Designing a nanobody against FlgN

A leucine just past a short strand marks the binding site on the target, FlgN protein from Desulfovibrionaceae. The starting nanobody reaches it with CDR2, CDR3 and the framework. All structures and binding effects here, however plausible, are computed rather than measured.

Target: MAETLNLLDQALDIGHEELQYLVAGEVDEASDAAERRGFLTTKALETKESVSLDQILDKLNKLKNLQGQLTSEAKKLHASLKSDIGRVKKENVRFKGYGSVVRGASLMPNRYINKVG

Starting binder: QVQLVESGGGLVQAGDSLRVSCAGSGFTFSTALLGWFRQAPGKEREFVASILFNGLLVYADSVRGRFTISRDNAESMMYLQMNSLKPEDTAVYYCAASEGDFDFGNIIASFPYWGQGTQVTVSS

Backbone model:
């Protein structure tokens, strides 16, 4: 299997773990998973390999669908945390990256976290 | 004004090689999404190859292993080296470009800019 496709599969696996963390309310673990997913996706898409159109589209469509699920769960979690006022500032920074629809080059994950404080 | 000009088409025999070229102007070539498409008589235009994401090479299954796409940013040229040509490869070959994103749900819509095409004919 081409390295590109293998890296995209790894990104999908990490993204499914990320989804589980978001559902469980585990923001720090979700953030770490998102960073790893972004690294794998970037590396996959910067290779100079050749790949089959059908295979790459299959992986990218799956990633796009997963991104939609991740965005939806992140919004739910953000709303829940916002109503629990104690740590809203910190958690708001971590969720800013989930708000966009992803196309082509924008399949890169948004950052959950820009600062802690 | 965006322009894409294909060249290098012609008549060849099955098994031959042929290289087609695309000269681009009027847009930032080095950051553009670039691709080759083809249309045989009576058929819909189909994807052949593209260079994505600063170097990822994507091919239709029907040409993978026989065709090689490449880009020369200094000359604003894109190339398609076609080896082991078959009569089924007979088509008008189109160069396409976009300054936007690749639309994985509708590949042709990703490319608003097209050349006039160059005819490749492969005789048996």
């Amino acid at each position: 299997m081409a390295e590109t496709l293998n890296l995209l599969d790894q990104a999908l696996d990490i993204g499914h773990e990320e989804l589980q963390y978001l559902v469980a309310g585990e923001v720090d673990e979700a953030s770490d998973a998102a960073e790893r997913r972004g690294f794998l996706t970037t590396k996959a898409l910067e290779t100079k390999e050749s790949v089959s159109l059908d295979q790459i589209l299959d992986k990218l469509n799956k990633l796009k669908n997963l991104q939609g699920q991740l965005t939806s769960e992140a919004k739910k979690l953000h709303a829940s945390l916002k109503s629990d006022i104690g740590r809203v500032k910190k958690e708001n920074v971590r969720f800013k990256g989930y708000g966009s629809v992803v196309r082509g080059a924008s399949l890169m994950p948004n950052r959950y976290i820009n600062k802690v404080g | 004004q965006v322009q894409l000009v294909e060249s290098g088409g012609g008549l060849v025999q099955a098994g031959d090689s042929l290289r087609v070229s695309c000269a681009g102007s009027g847009f930032t070539f080095s950051t553009a999404l670039l691709g080759w498409f083809r249309q045989a008589p009576g058929k819909e235009r189909e994807f052949v190859a593209s260079i994505l994401f600063n170097g990822l090479l994507v091919y239709a299954d029907s040409v993978r292993g026989r065709f090689t796409i490449s880009r020369d940013n200094a000359e604003s040229m894109m190339y398609l080296q076609m080896n082991s040509l078959k009569p089924e490869d007979t088509a008008v070959y189109y160069c396409a470009a976009s300054e936007g994103d690749f639309d994985f749900g509708n590949i042709i819509a990703s490319f608003p800019y097209w050349g006039q095409g160059t005819q490749v004919t492969v005789s048996s």

Numbering is sequential along each chain, with no antibody scheme. The leucine is target L53, surrounded by binder F47, V58 and I107. Beside it, binder L56, L57 and Y59 form backbone hydrogen bonds along target T47, E49, V51 and L53, much as strands pair in a sheet.

1. The predicted verdict on L57→F with Y59→E is greatly reduced binding. Both original residues pair with the target backbone and lie against target S50. The mutant cannot be placed reliably, so no new contacts tell us whether the ring or the charge is responsible.

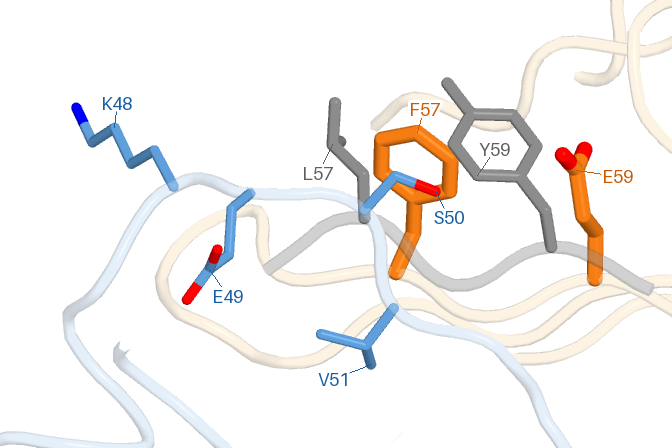
L57→F and Y59→E near target E49, S50 and V51, with old side chains gray, new ones orange and target residues blue. Here and below, any dashes link polar atoms that lie close in one sampled model; the text goes by what most predictions agree on, which may be fewer bonds.

2. If L57→F and Y59→Q go ahead, the starting design is expected to remain by far the better binder. Again no dependable pose emerges. Neutral glutamine brings no rescue, so charge alone seems not to explain the previous loss; the shared phenylalanine is a suspect.

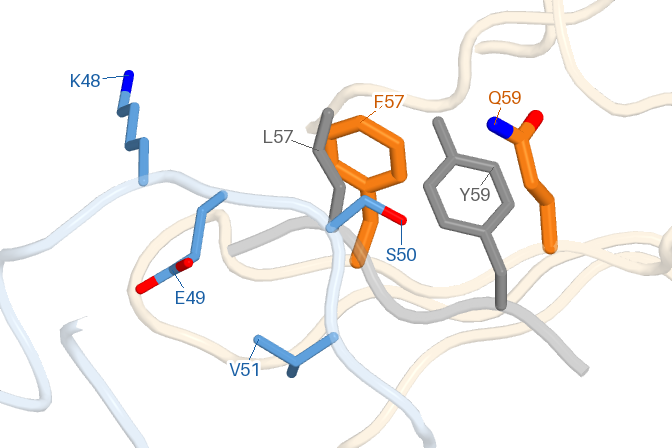
L57→F and Y59→Q beside target E49, S50 and V51.

3. Modelled binding after L52→N and N54→Y improves. Binder L52 has no lasting contact, whereas asparagine hydrogen-bonds to the backbone of target L45. Binder N54 only grazes target K48, whereas tyrosine rests on target E46 and hydrogen-bonds to it. These gains apparently outweigh lost packing at target S50 and V51. Both edits are kept.

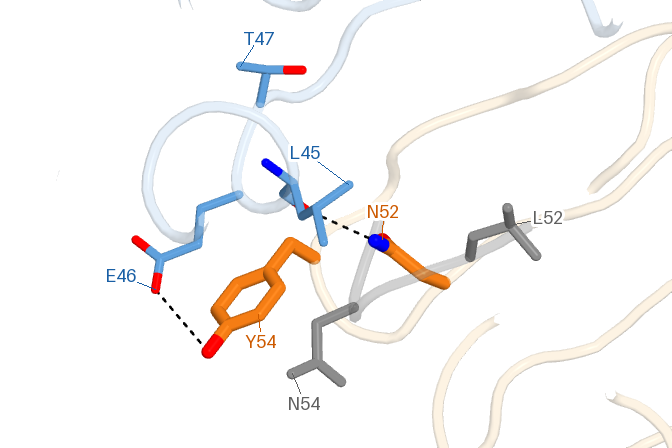
L52→N and N54→Y with target L45, E46 and T47.

4. For Y54→L, F104→V and I107→A, the computed verdict is much weaker binding. Leucine cannot repeat tyrosine's hydrogen bond to target E46, and the CDR3 edits shrink side chains covering target L53, L57 and L60. Lost hydrophobic burial is plausible, but the mutant's placement is too uncertain to confirm it.

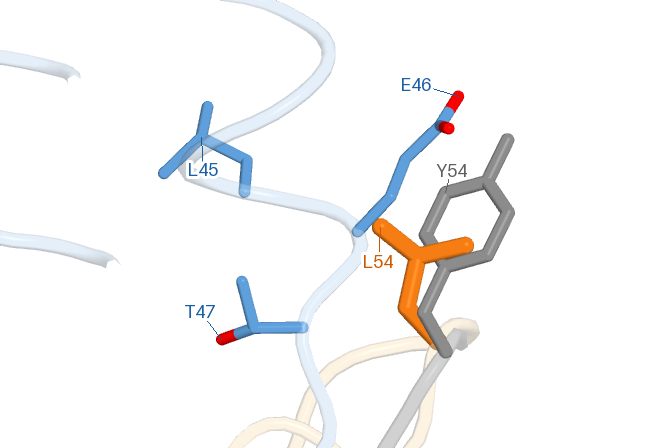
Y54→L laid onto the earlier pose, near target L45, E46 and T47.

5. If Y54→L, L57→Y and Y59→S are made, the best design so far stays far ahead in predicted binding. Together they remove the tyrosine on target E46 and alter two strand-pairing residues. Without a trustworthy pose, their effects cannot be separated.

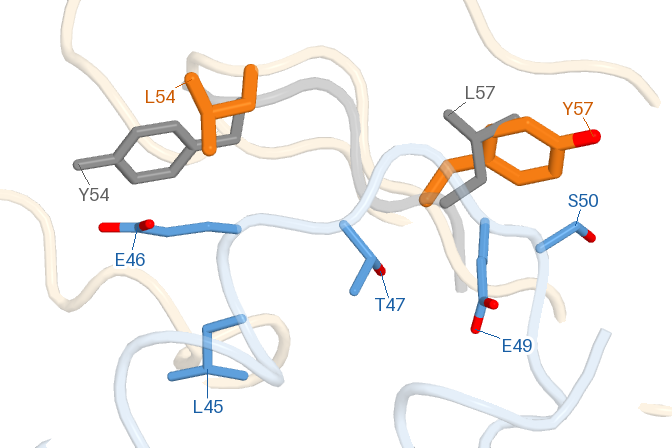
Y54→L and L57→Y on the earlier pose, beside target E46, E49 and S50.

6. Binding after L57→R and F104→Y is predicted to remain comparable. Arginine preserves the backbone bonds to target E49 and V51. Tyrosine retains phenylalanine's contact with target L60, adds target N61, K64 and L107, and hydrogen-bonds through its backbone to that N61. The extra contacts bring no clear gain, and the mutant is set aside.

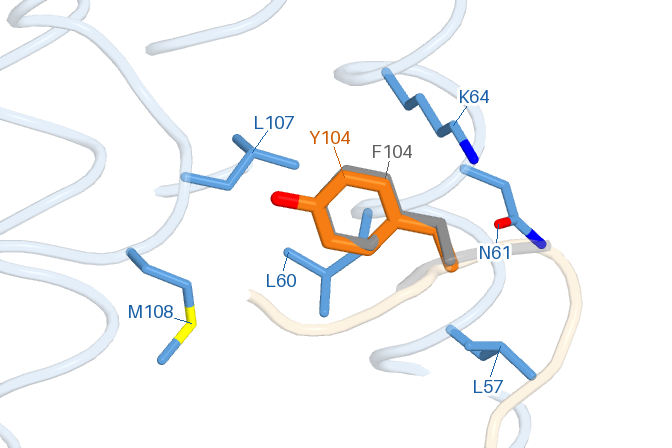
F104→Y, with the old binder on the new pose, near target L60, N61, K64 and L107.

7. The modelled verdict on N52→L with G55→A is sharply reduced binding, with no settled pose. Leucine forfeits the side-chain hydrogen bond to target L45. Binder G55 skims the target loop from T47 to E49, where even a methyl group might crowd or strain the turn.

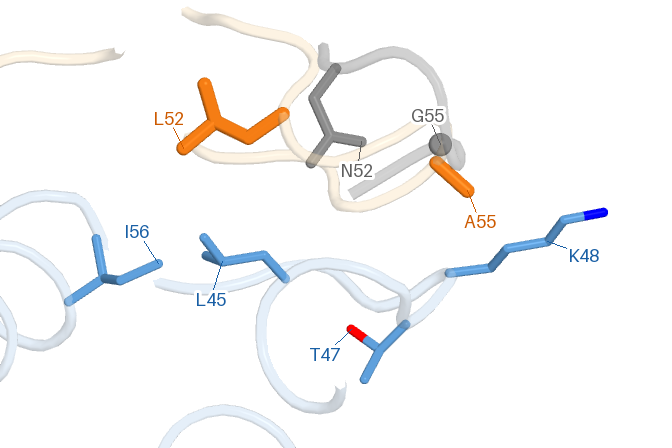
N52→L and G55→A on the earlier pose, near target L45, T47 and K48.

8. With G55→Y, L56→N and L57→K in place, the mutant is expected to fall far behind the best design so far. Binder L56 normally nestles against target L45 and E49. Making it polar while enlarging the neighbouring glycine may spoil that fit, though no reliable complex shows how.

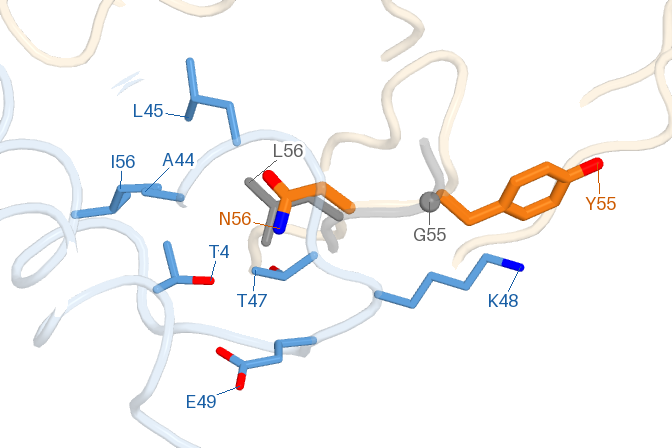
G55→Y and L56→N on the earlier pose, among target L45, T47, K48 and E49.

9. Predicted binding after L56→H, Y59→N and G105→L deteriorates greatly. Two strand-pairing residues become more polar, and a glycine that brushes target K64 gains bulk. The mutant has no convincing placement, leaving the cause open.

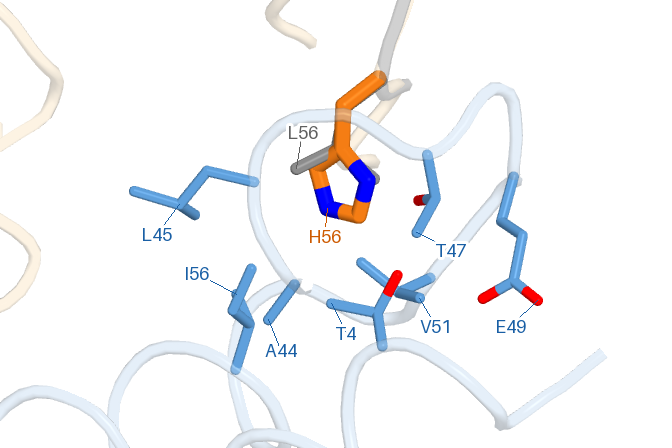
L56→H on the earlier pose, near target L45, T47 and E49.

10. The verdict on L56→K with V58→Y is a large predicted loss of binding. Lysine brings charge where leucine meets target L45, and tyrosine brings bulk where valine meets target L53. Either could upset nonpolar packing, but the new contacts are unresolved.

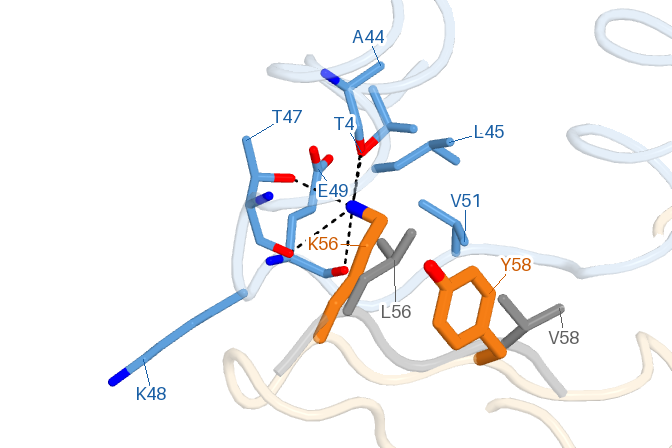
L56→K and V58→Y with target L45, T47, E49 and V51.

11. If N52→A, L56→Q and L57→T go ahead, the best design so far remains much the better binder in the model. No firm pose results. Alanine cannot supply asparagine's bond to target L45, and glutamine probably suits that nonpolar neighbour less than leucine does; threonine's part is unknown.

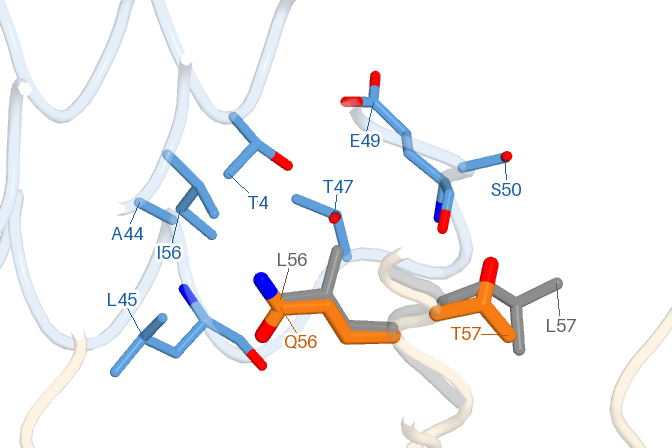
L56→Q and L57→T on the earlier pose, beside target L45, E49 and S50.

12. Computed binding after Y54→N and L56→F drops steeply. Asparagine bonds to the backbone of target E46 but lacks tyrosine's packing. Phenylalanine meets target T4, V51 and I56 instead of L45 and E49, and the backbone bond to target T47 disappears. Binder N52 also releases target L45. CDR2 seems to shift, at a cost that new contacts with target N114 and K115 do not repay.

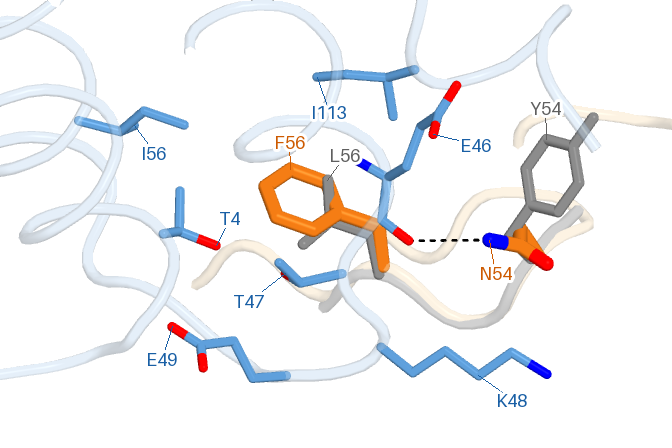
Y54→N and L56→F, with the old binder on the new pose, near target T4, E46, T47 and I56.

13. The predicted verdict on L57→R, F104→Y and G105→L is improved binding. Arginine maintains the strand pairing, and tyrosine touches target L45 and L60. Where glycine hardly reaches target K64, leucine lies across target L60, N61 and K64. Only G105→L distinguishes this from mutant 6, so it earns the credit in this background, probably by burying more helix surface. All three edits are kept.

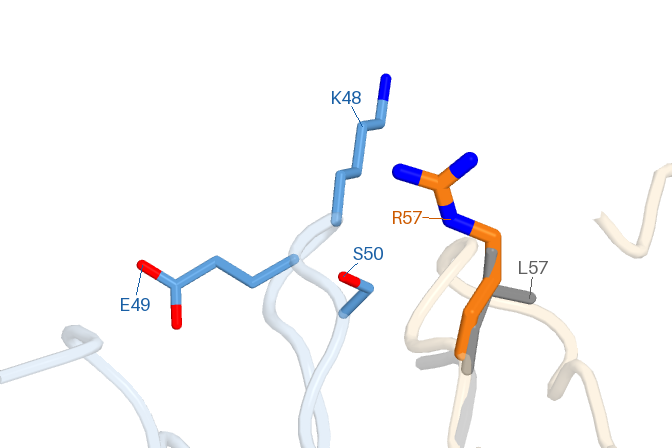
L57→R beside target K48, E49 and S50.

14. If L33→P and I108→R go ahead, the best design so far is predicted to be outperformed. Neither position contacts the target steadily before or after, so the contacts do not explain the gain. An effect on loop shape is possible. Both edits carry forward.

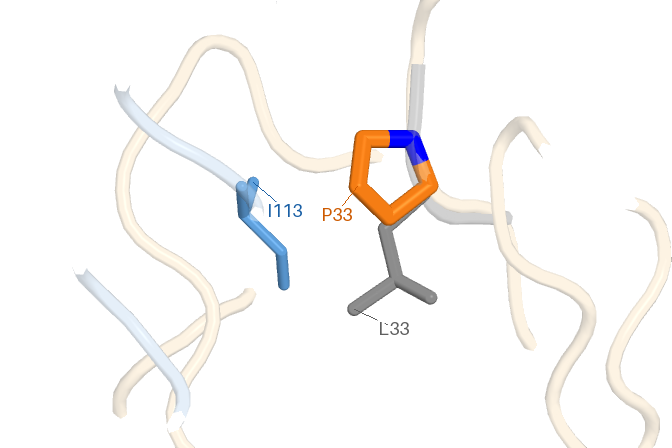
L33→P, with the old binder on the new pose, shown with target I113.

15. Modelled binding after F53→A and Y59→S stays about level. Removing the rings loses packing on target V116 and S50, but serine keeps the backbone bonds to target V51 and L53, and binder L56 gains target T4 and E49. Here the backbone at position 59 seems to matter more than its ring. Neither edit is kept.

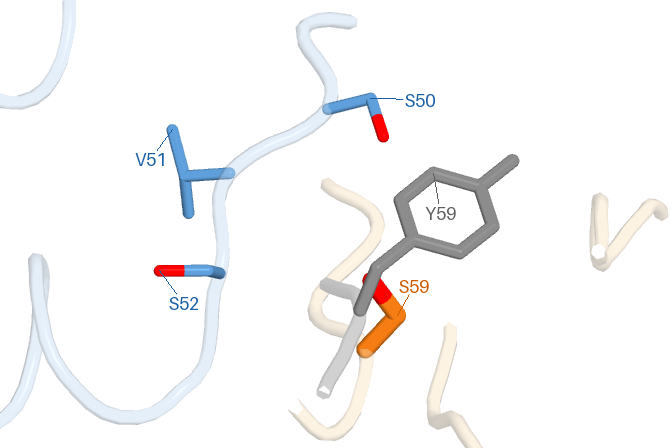
Y59→S beside target S50, V51 and S52.

16. The computed verdict on V58→L with L105→N is greatly reduced binding. The longer residue at binder position 58 trades target L53 for I56, while asparagine only skims the helix that leucine covers. Binder R57 gains hydrogen bonds to target K48 and S50, but these apparently cannot replace the lost packing.

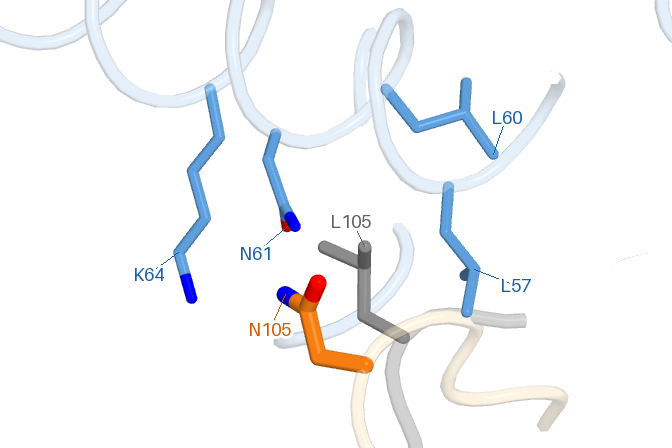
L105→N facing target L57, L60, N61 and K64.

The overall best is mutant 14, predicted to bind far better than the start. It carries L33→P, L52→N, N54→Y, L57→R, F104→Y, G105→L and I108→R.

Final binder: QVQLVESGGGLVQAGDSLRVSCAGSGFTFSTAPLGWFRQAPGKEREFVASINFYGLRVYADSVRGRFTISRDNAESMMYLQMNSLKPEDTAVYYCAASEGDFDYLNIRASFPYWGQGTQVTVSS

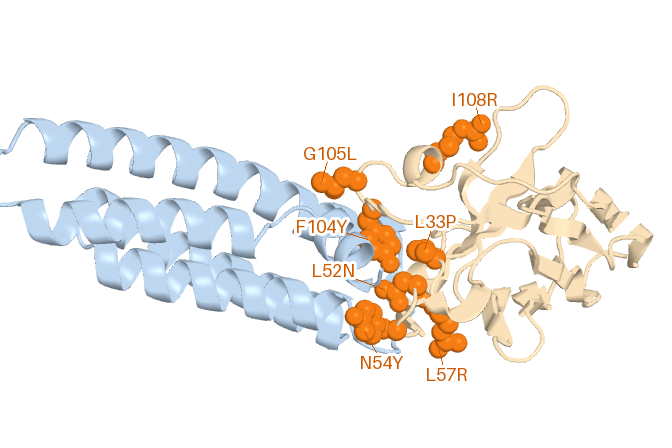
The final complex, with the target pale blue, the binder pale orange and side chains changed from the start as orange spheres.

The predictions favor a binder that pairs its backbone at positions 56, 57 and 59 with the target strand and its flanks. Side chains there have some latitude, with leucine or arginine at 57 and tyrosine or serine at 59 in the backgrounds that tolerate them. Beside the pairing, binder N52 and Y54 are jointly favored, offering hydrogen bonds to target L45 and E46.

They also favor fitted nonpolar packing: binder L56 on target L45, binder F47 and V58 on target L53, and an aromatic residue at 104 with leucine at 105 over target L60. Binder P33 and R108 help as a pair, for no evident reason.

The predictions argue against replacing binder G55 or L56, enlarging V58, placing an aromatic ring at 57, removing Y54 or trimming the nonpolar contacts of CDR3. Each warning comes from combined edits, so none convicts a single substitution.